Scientist: The target is a MADS-box domain-containing protein from Capsicum, possibly just one domain of it: MTKKGVRTTRNLDSKIKKATLEKRFQSLCKKAKELSILCDTEVGIIAFSHAENDIFAWPSVIQAIDRVKNYLACVETKKPVKFQKHETYLQSILDAQEKYIDQMEQNVEKMEMENLFRELVNARKRFDELEDREIKGLLKLFAVKRTKLEEKKKQLKQNI

The starting minibinder is: DEDEEERRELLLRVLLAMIMIIRFVIYSKGDYSLAEKIKKLIKKALKSDDPAKELAKIIGKLGKFLSKANDDGEDIADSIDELEDED

Predicted structure:
Amino acid sequence: MTKKGVRTTRNLDSKIKKATLEKRFQSLCKKAKELSILCDTEVGIIAFSHAENDIFAWPSVIQAIDRVKNYLACVETKKPVKFQKHETYLQSILDAQEKYIDQMEQNVEKMEMENLFRELVNARKRFDELEDREIKGLLKLFAVKRTKLEEKKKQLKQNI
Amino acid sequence: DEDEEERRELLLRVLLAMIMIIRFVIYSKGDYSLAEKIKKLIKKALKSDDPAKELAKIIGKLGKFLSKANDDGEDIADSIDELEDED
């Protein structure tokens, strides 16, 4: 625990945090520049350091503020301008990320239900111990498996 | 609870789906006689006083029988996974 013995320990810790923030901000700016070039997008960054009462901005304080002001004006007026196209594009990226996360969550649930199925078949769990969520999850799992197995059955009959 | 009848219906659907999947695996392995016996057992269970209980008994017997015959209680589940992966 740091003592409140004079400014040496506090000042050093504060300097390290400030240097770390500056280093991390420069890395973020590099990523923002790359994004701006690759996606033909205007990017502005404003970061506020509460502890240091400092503002960091990219590309500059004036330019970042202007980009925020232009965005707010575009949203309020609903003008069909460049900012409206960028907002729509960003929303489509966010929607795709949410869809990917939903798919990952569905895959985890599928794995959980497959393990539950194995436990039930091997009599390691009783059917009267199933929760409502587990029952509904198994029904969803089995609907998918049944459809796939029926298609496989048709292929086997045709080949045999 | 007022949802107990819905729960029992959903449980019956789970049990029936499981047996039909197991029957299909047995059929795909070429044991048509056992697959037909299972079909008859399902029909009998559905006419019983407690279909869910009878279907659960069938699943338990199939699991134990196949485990003893193969020395591997995971065979049915693994066979389903293998069929799905063949695509």

Colleague: All structures and binding effects here are a model's predictions, presumably reasonable but not measured.

Scientist: Does the binder edit E2L cost us anything in binding?

Colleague: No, it gains predicted binding. The glutamate, in the binder's opening loop, has no stable contact. Leucine lies against target D132 and K136, and its backbone hydrogen-bonds to D132. Removing a negative charge near that aspartate may also help. This design becomes the template.

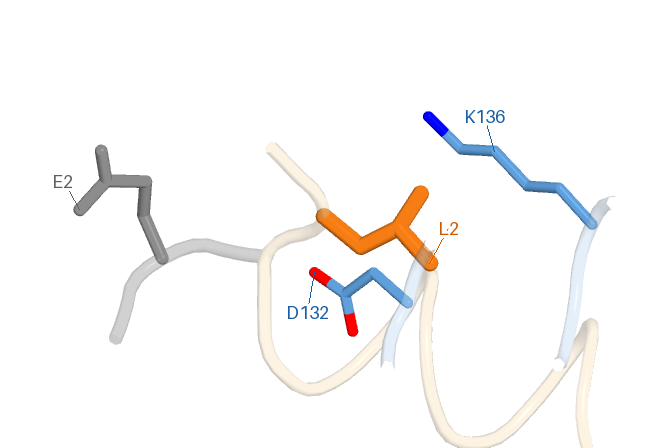
E2L beside target D132 and K136, with the old side chain gray, the new one orange and target residues blue. In every panel, a dashed line is a polar contact in that particular model; the description keeps to bonds found in a majority of the models.

Scientist: True or false: the L15Q design binds less tightly than the template.

Colleague: False; predicted binding is roughly equal. Leucine in the first helix rests on target F127, and so does glutamine, so this contact seems to tolerate a neutral polar group. The template stays.

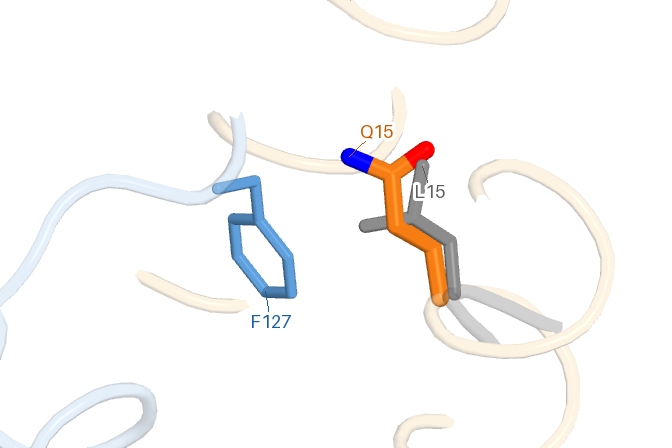
L15Q beside target F127.

Scientist: Is R7K with D87E likely to be harmful?

Colleague: Yes, likely harmful. Lysine in the first helix keeps arginine's salt bridge to target D132 and its contact with I135, but drops the hydrogen bond to the L130 backbone. At the binder's tail, glutamate loses aspartate's salt bridge to target K152. Both edits preserve charge yet sacrifice an interaction, and neither is kept.

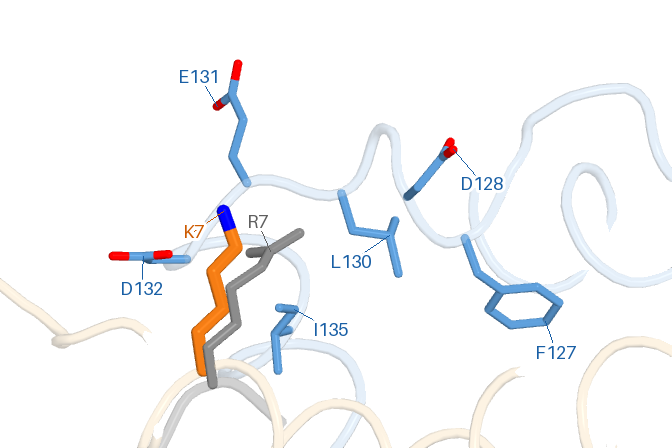
R7K near target L130, D132 and I135.

Scientist: Do we lose binding with L2R and L10R?

Colleague: Yes, the predicted loss is large, and the binder cannot be placed reliably. In the template, L2 touches target D132 and K136, while L10 in the first helix meets target L139. Positive charges may be unwelcome beside that lysine and leucine, though no dependable new contacts confirm it. Both leucines stay.

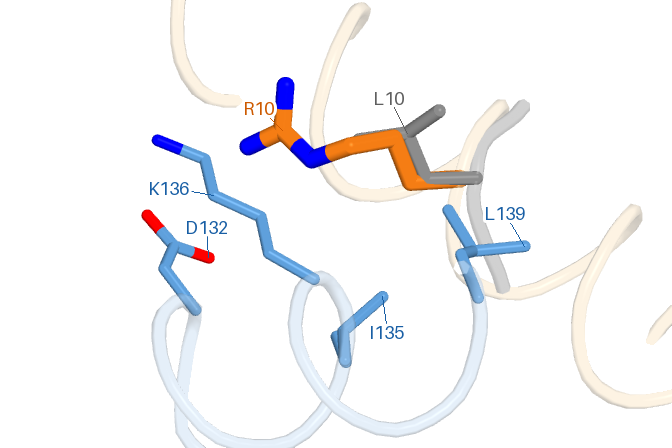
L10R near target I135, K136 and L139.

Scientist: True or false: Y27E with E86L weakens binding.

Colleague: False; it is predicted to bind more tightly. Position 27 in the first helix gives up tyrosine's contacts with target Q158 and I160 and gains nothing stable. In the tail, E86 only grazes target K152, whereas L86 hydrogen-bonds to it through the backbone. That could anchor the tail, but neither edit is isolated. Both enter the template.

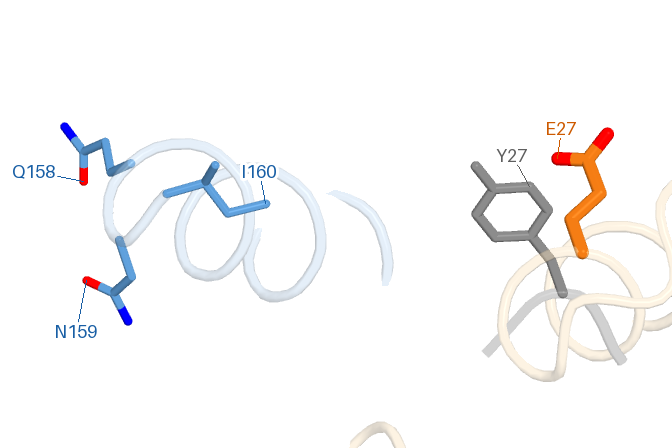
Y27E near target Q158, N159 and I160.

Scientist: Are G60A, D75E and A77P together likely to do harm?

Colleague: Yes, likely severe harm, and the binder shifts position. Position 60 in the third helix has no lasting contact either way. Loop residue D75 pairs with target R118 and hydrogen-bonds to N122, while A77 in the fourth helix nestles against target F117 and R118. The replacements lose all of this, and binder D78 and D81 lose salt bridges too. Proline may distort the helix. All three edits are dropped.

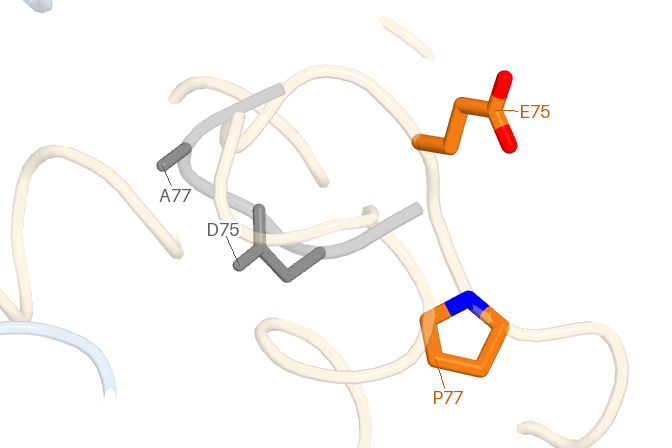
A77P and D75E, with the old binder overlaid on the new pose and no target residue near enough to draw.

Scientist: Is there a cost to I21T with D78N?

Colleague: Yes, predicted binding falls. I21 in the first helix spans target F142, K145 and L149, but the smaller, polar threonine reaches only F142. In the fourth helix, neutral asparagine cannot maintain D78's salt bridge to target R118. Either loss could matter, and the template is unchanged.

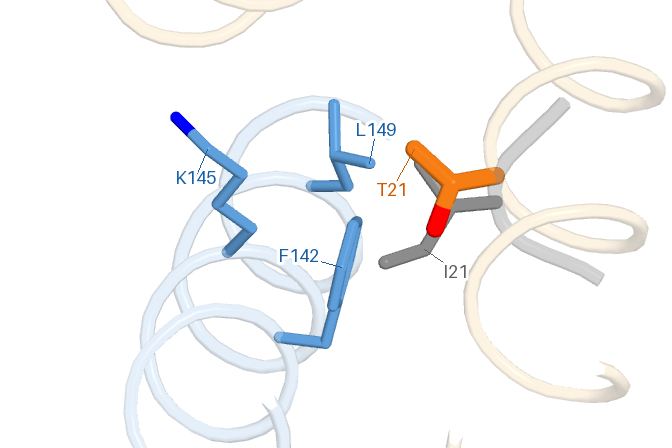
I21T beside target F142, K145 and L149.

Scientist: True or false: L2M with R13Y binds less tightly.

Colleague: True, as modelled. Methionine still touches target D132 and K136, but the backbone hydrogen bond to D132 disappears, which may contribute. Position 13 in the first helix merely brushes target L139 as either arginine or tyrosine. Neither edit is retained.

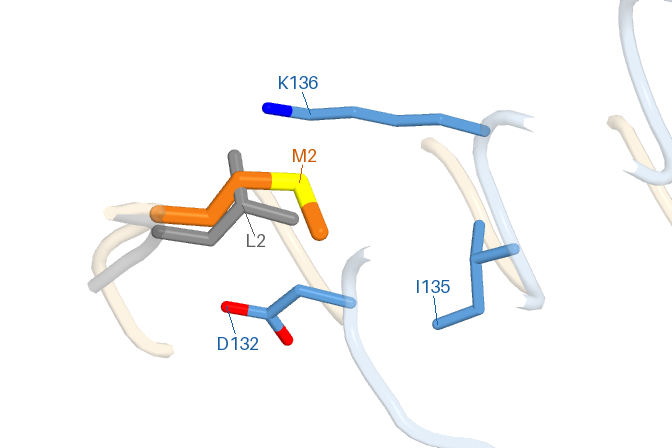
L2M near target D132, I135 and K136.

Scientist: Should we expect harm from F24M with G63W?

Colleague: Yes, the expected harm is large, with no trustworthy placement of the binder. F24 in the first helix lies against target L149 and K153, and G63 in the third helix just reaches target V121. Tryptophan may not fit where glycine sits, so we cannot conclude that position 24 needs a ring. The template stands.

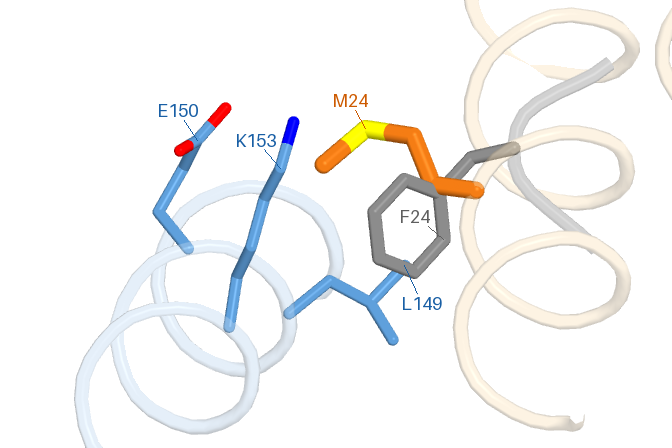
F24M near target L149, E150 and K153.

Scientist: Do L2F and I76T cost us binding?

Colleague: Yes, the prediction is weaker binding. Phenylalanine preserves leucine's contacts with target D132 and K136, including the hydrogen bond. At the start of the fourth helix, threonine nearly loses isoleucine's contact with target V121, and binder L83 also leaves target L149. Reduced hydrophobic packing is a plausible cause. Both edits are set aside.

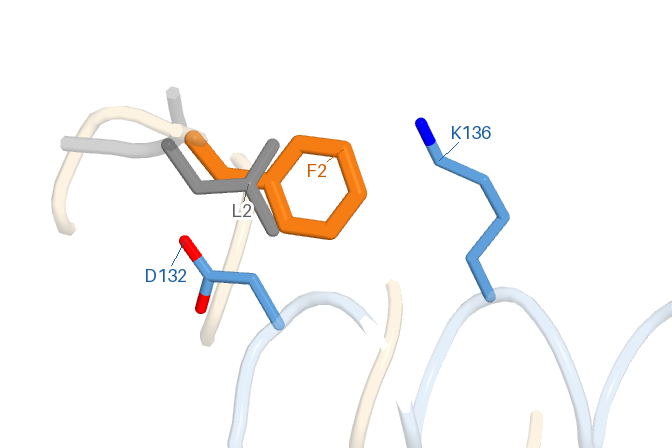
L2F beside target D132 and K136.

Scientist: True or false: V14A with S67Q loosens binding.

Colleague: True, it is predicted to bind less tightly. V14 in the first helix fits among target I135, L138 and L139. Alanine reaches only L139, probably leaving that hydrophobic patch underfilled. Position 67 in the third helix has no persistent contact before or after. We keep the template.

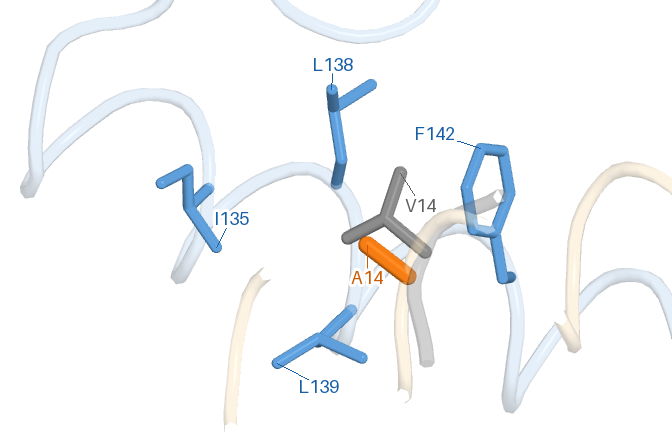
V14A among target I135, L138, L139 and F142.

Scientist: Is combining L15Q, S28M and I80V likely to be harmful?

Colleague: No, likely beneficial. Q15 retains the contact with target F127, and V80 in the fourth helix retains those with target F117 and K145. In the first helix, methionine reaches target K153 where serine has no stable contact, presumably because it is longer. Binder E27 also gains a salt bridge to K153, and R7 a hydrogen bond to the target's D128 backbone. No single edit can claim the gain, and all three join the template.

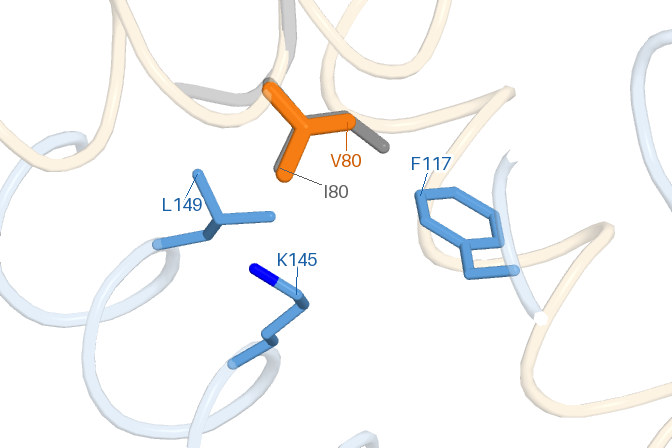
I80V near target F117, K145 and L149.

Scientist: Do I21K and D81E cost anything?

Colleague: Yes, a great deal of predicted binding. Lysine leaves target F142 and L149, touches F117, and puts its positive charge close to K145. In the fourth helix, D81 forms salt bridges to target R118 and K145, but the longer glutamate makes neither. Binder E27 and D75 lose salt bridges as well. Repulsion and lost charge pairing probably combine, and neither edit is kept.

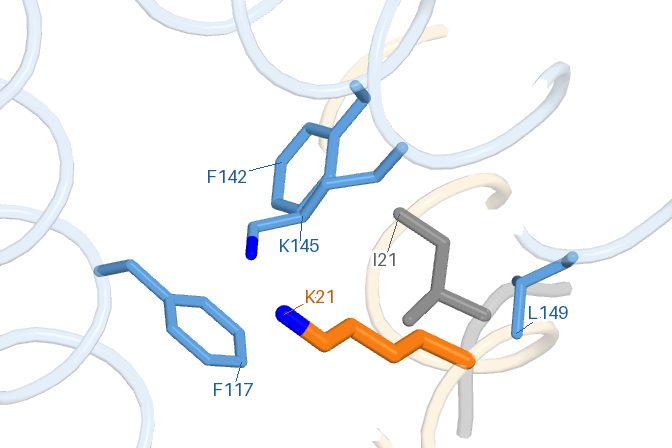
I21K near target F117, F142, K145 and L149.

Scientist: True or false: V14F with A77Y binds less tightly.

Colleague: True, far less tightly in the prediction, which finds no convincing arrangement. V14 already meets target I135, L138 and L139, and A77 sits against target F117 and R118. Aromatic rings may overcrowd these sites, although their separate effects are unknown. Both small residues stay.

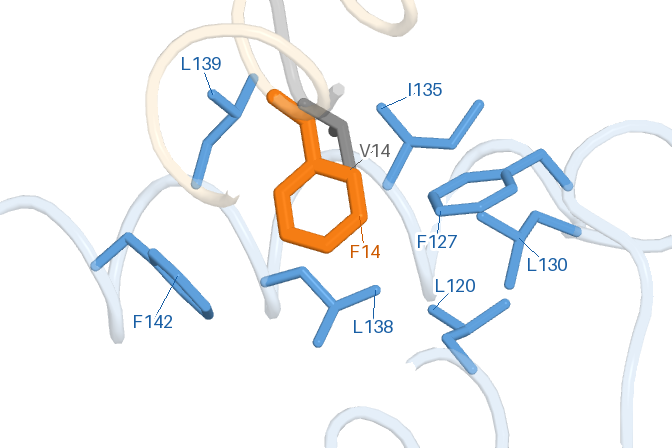
V14F among target F127, I135, L138, L139 and F142.

Scientist: Is R7F with Q15E likely to hurt?

Colleague: Yes, likely very harmful, and the binder's position becomes uncertain. Phenylalanine cannot supply arginine's salt bridge to target D132 or its hydrogen bonds to the D128 and L130 backbones. Glutamate would put a charge against target F127, where neutral leucine and glutamine both fit. These edits are discarded.

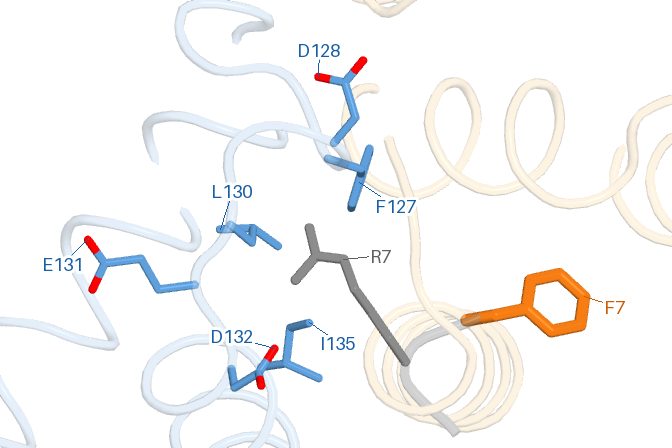
R7F overlaid on the template's pose, near target D128, L130, D132 and I135.

Scientist: Do we give up binding with F24I and A56E?

Colleague: No, predicted binding improves. Isoleucine keeps phenylalanine's contact with target L149 and trades K153 for E150. In the third helix, glutamate touches target F127 as alanine does, and adds a hydrogen bond to its backbone. Binder M20 also gains contact with target R146, while I21 loses L149. The new hydrogen bond may help, but the edits share the credit, and both are kept.

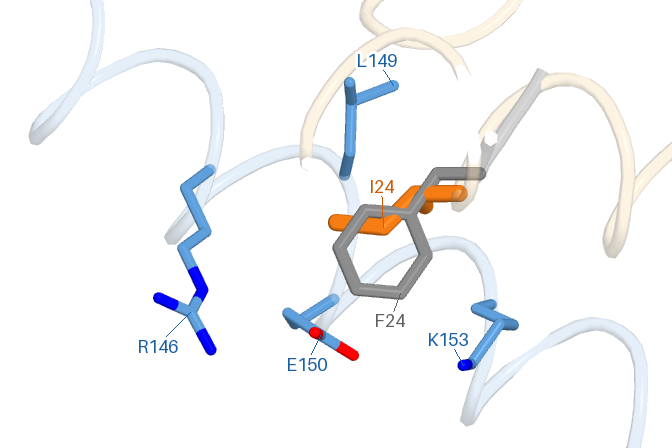
F24I near target R146, L149, E150 and K153.

Scientist: Which design is best overall?

Colleague: That one, carrying E2L, L15Q, F24I, Y27E, S28M, A56E, I80V and E86L. It has a confidently modelled interface and far better predicted binding than the start. Its sequence is: DLDEEERRELLLRVQLAMIMIIRIVIEMKGDYSLAEKIKKLIKKALKSDDPAKELEKIIGKLGKFLSKANDDGEDIADSVDELEDLD

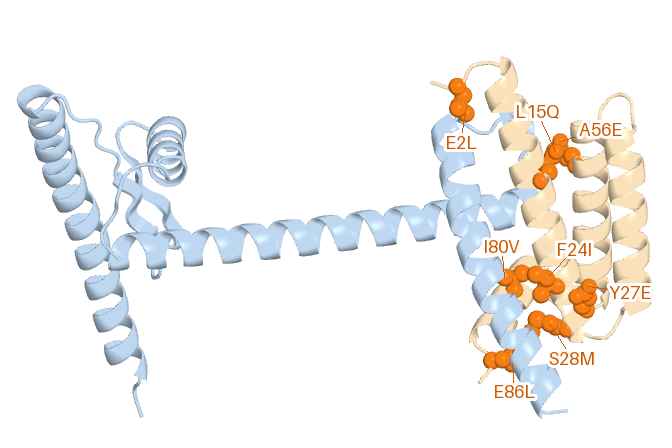
The final complex, with the target pale blue, the binder pale orange and side chains that differ from the start as orange spheres.

Scientist: What does this target want from a binder?

Colleague: The predictions favor nonpolar side chains along the target's hydrophobic face, from F117 and F127 through I135, F142 and L149. On the binder, that means valine at 14, methionine at 18, isoleucines at 21, 24 and 76, and a small alanine at 77, with leucine at 2 beside target D132 and K136.

Around that face, they favor precise polar partners: binder R7 for target D132 and the nearby backbone, D75, D78 and D81 for target R118, D81 and E84 for K145, E27 for K153, and E56 for the F127 backbone.

Since most edits come in groups, the cautions are tentative. The predictions argue against bulky rings at binder positions 14, 63 and 77, proline at 77, charges at 10, 15 and 21, and shrinking 14, 21 or 76. Even swaps that preserve charge can lose the modelled contacts at 7, 75 and 81.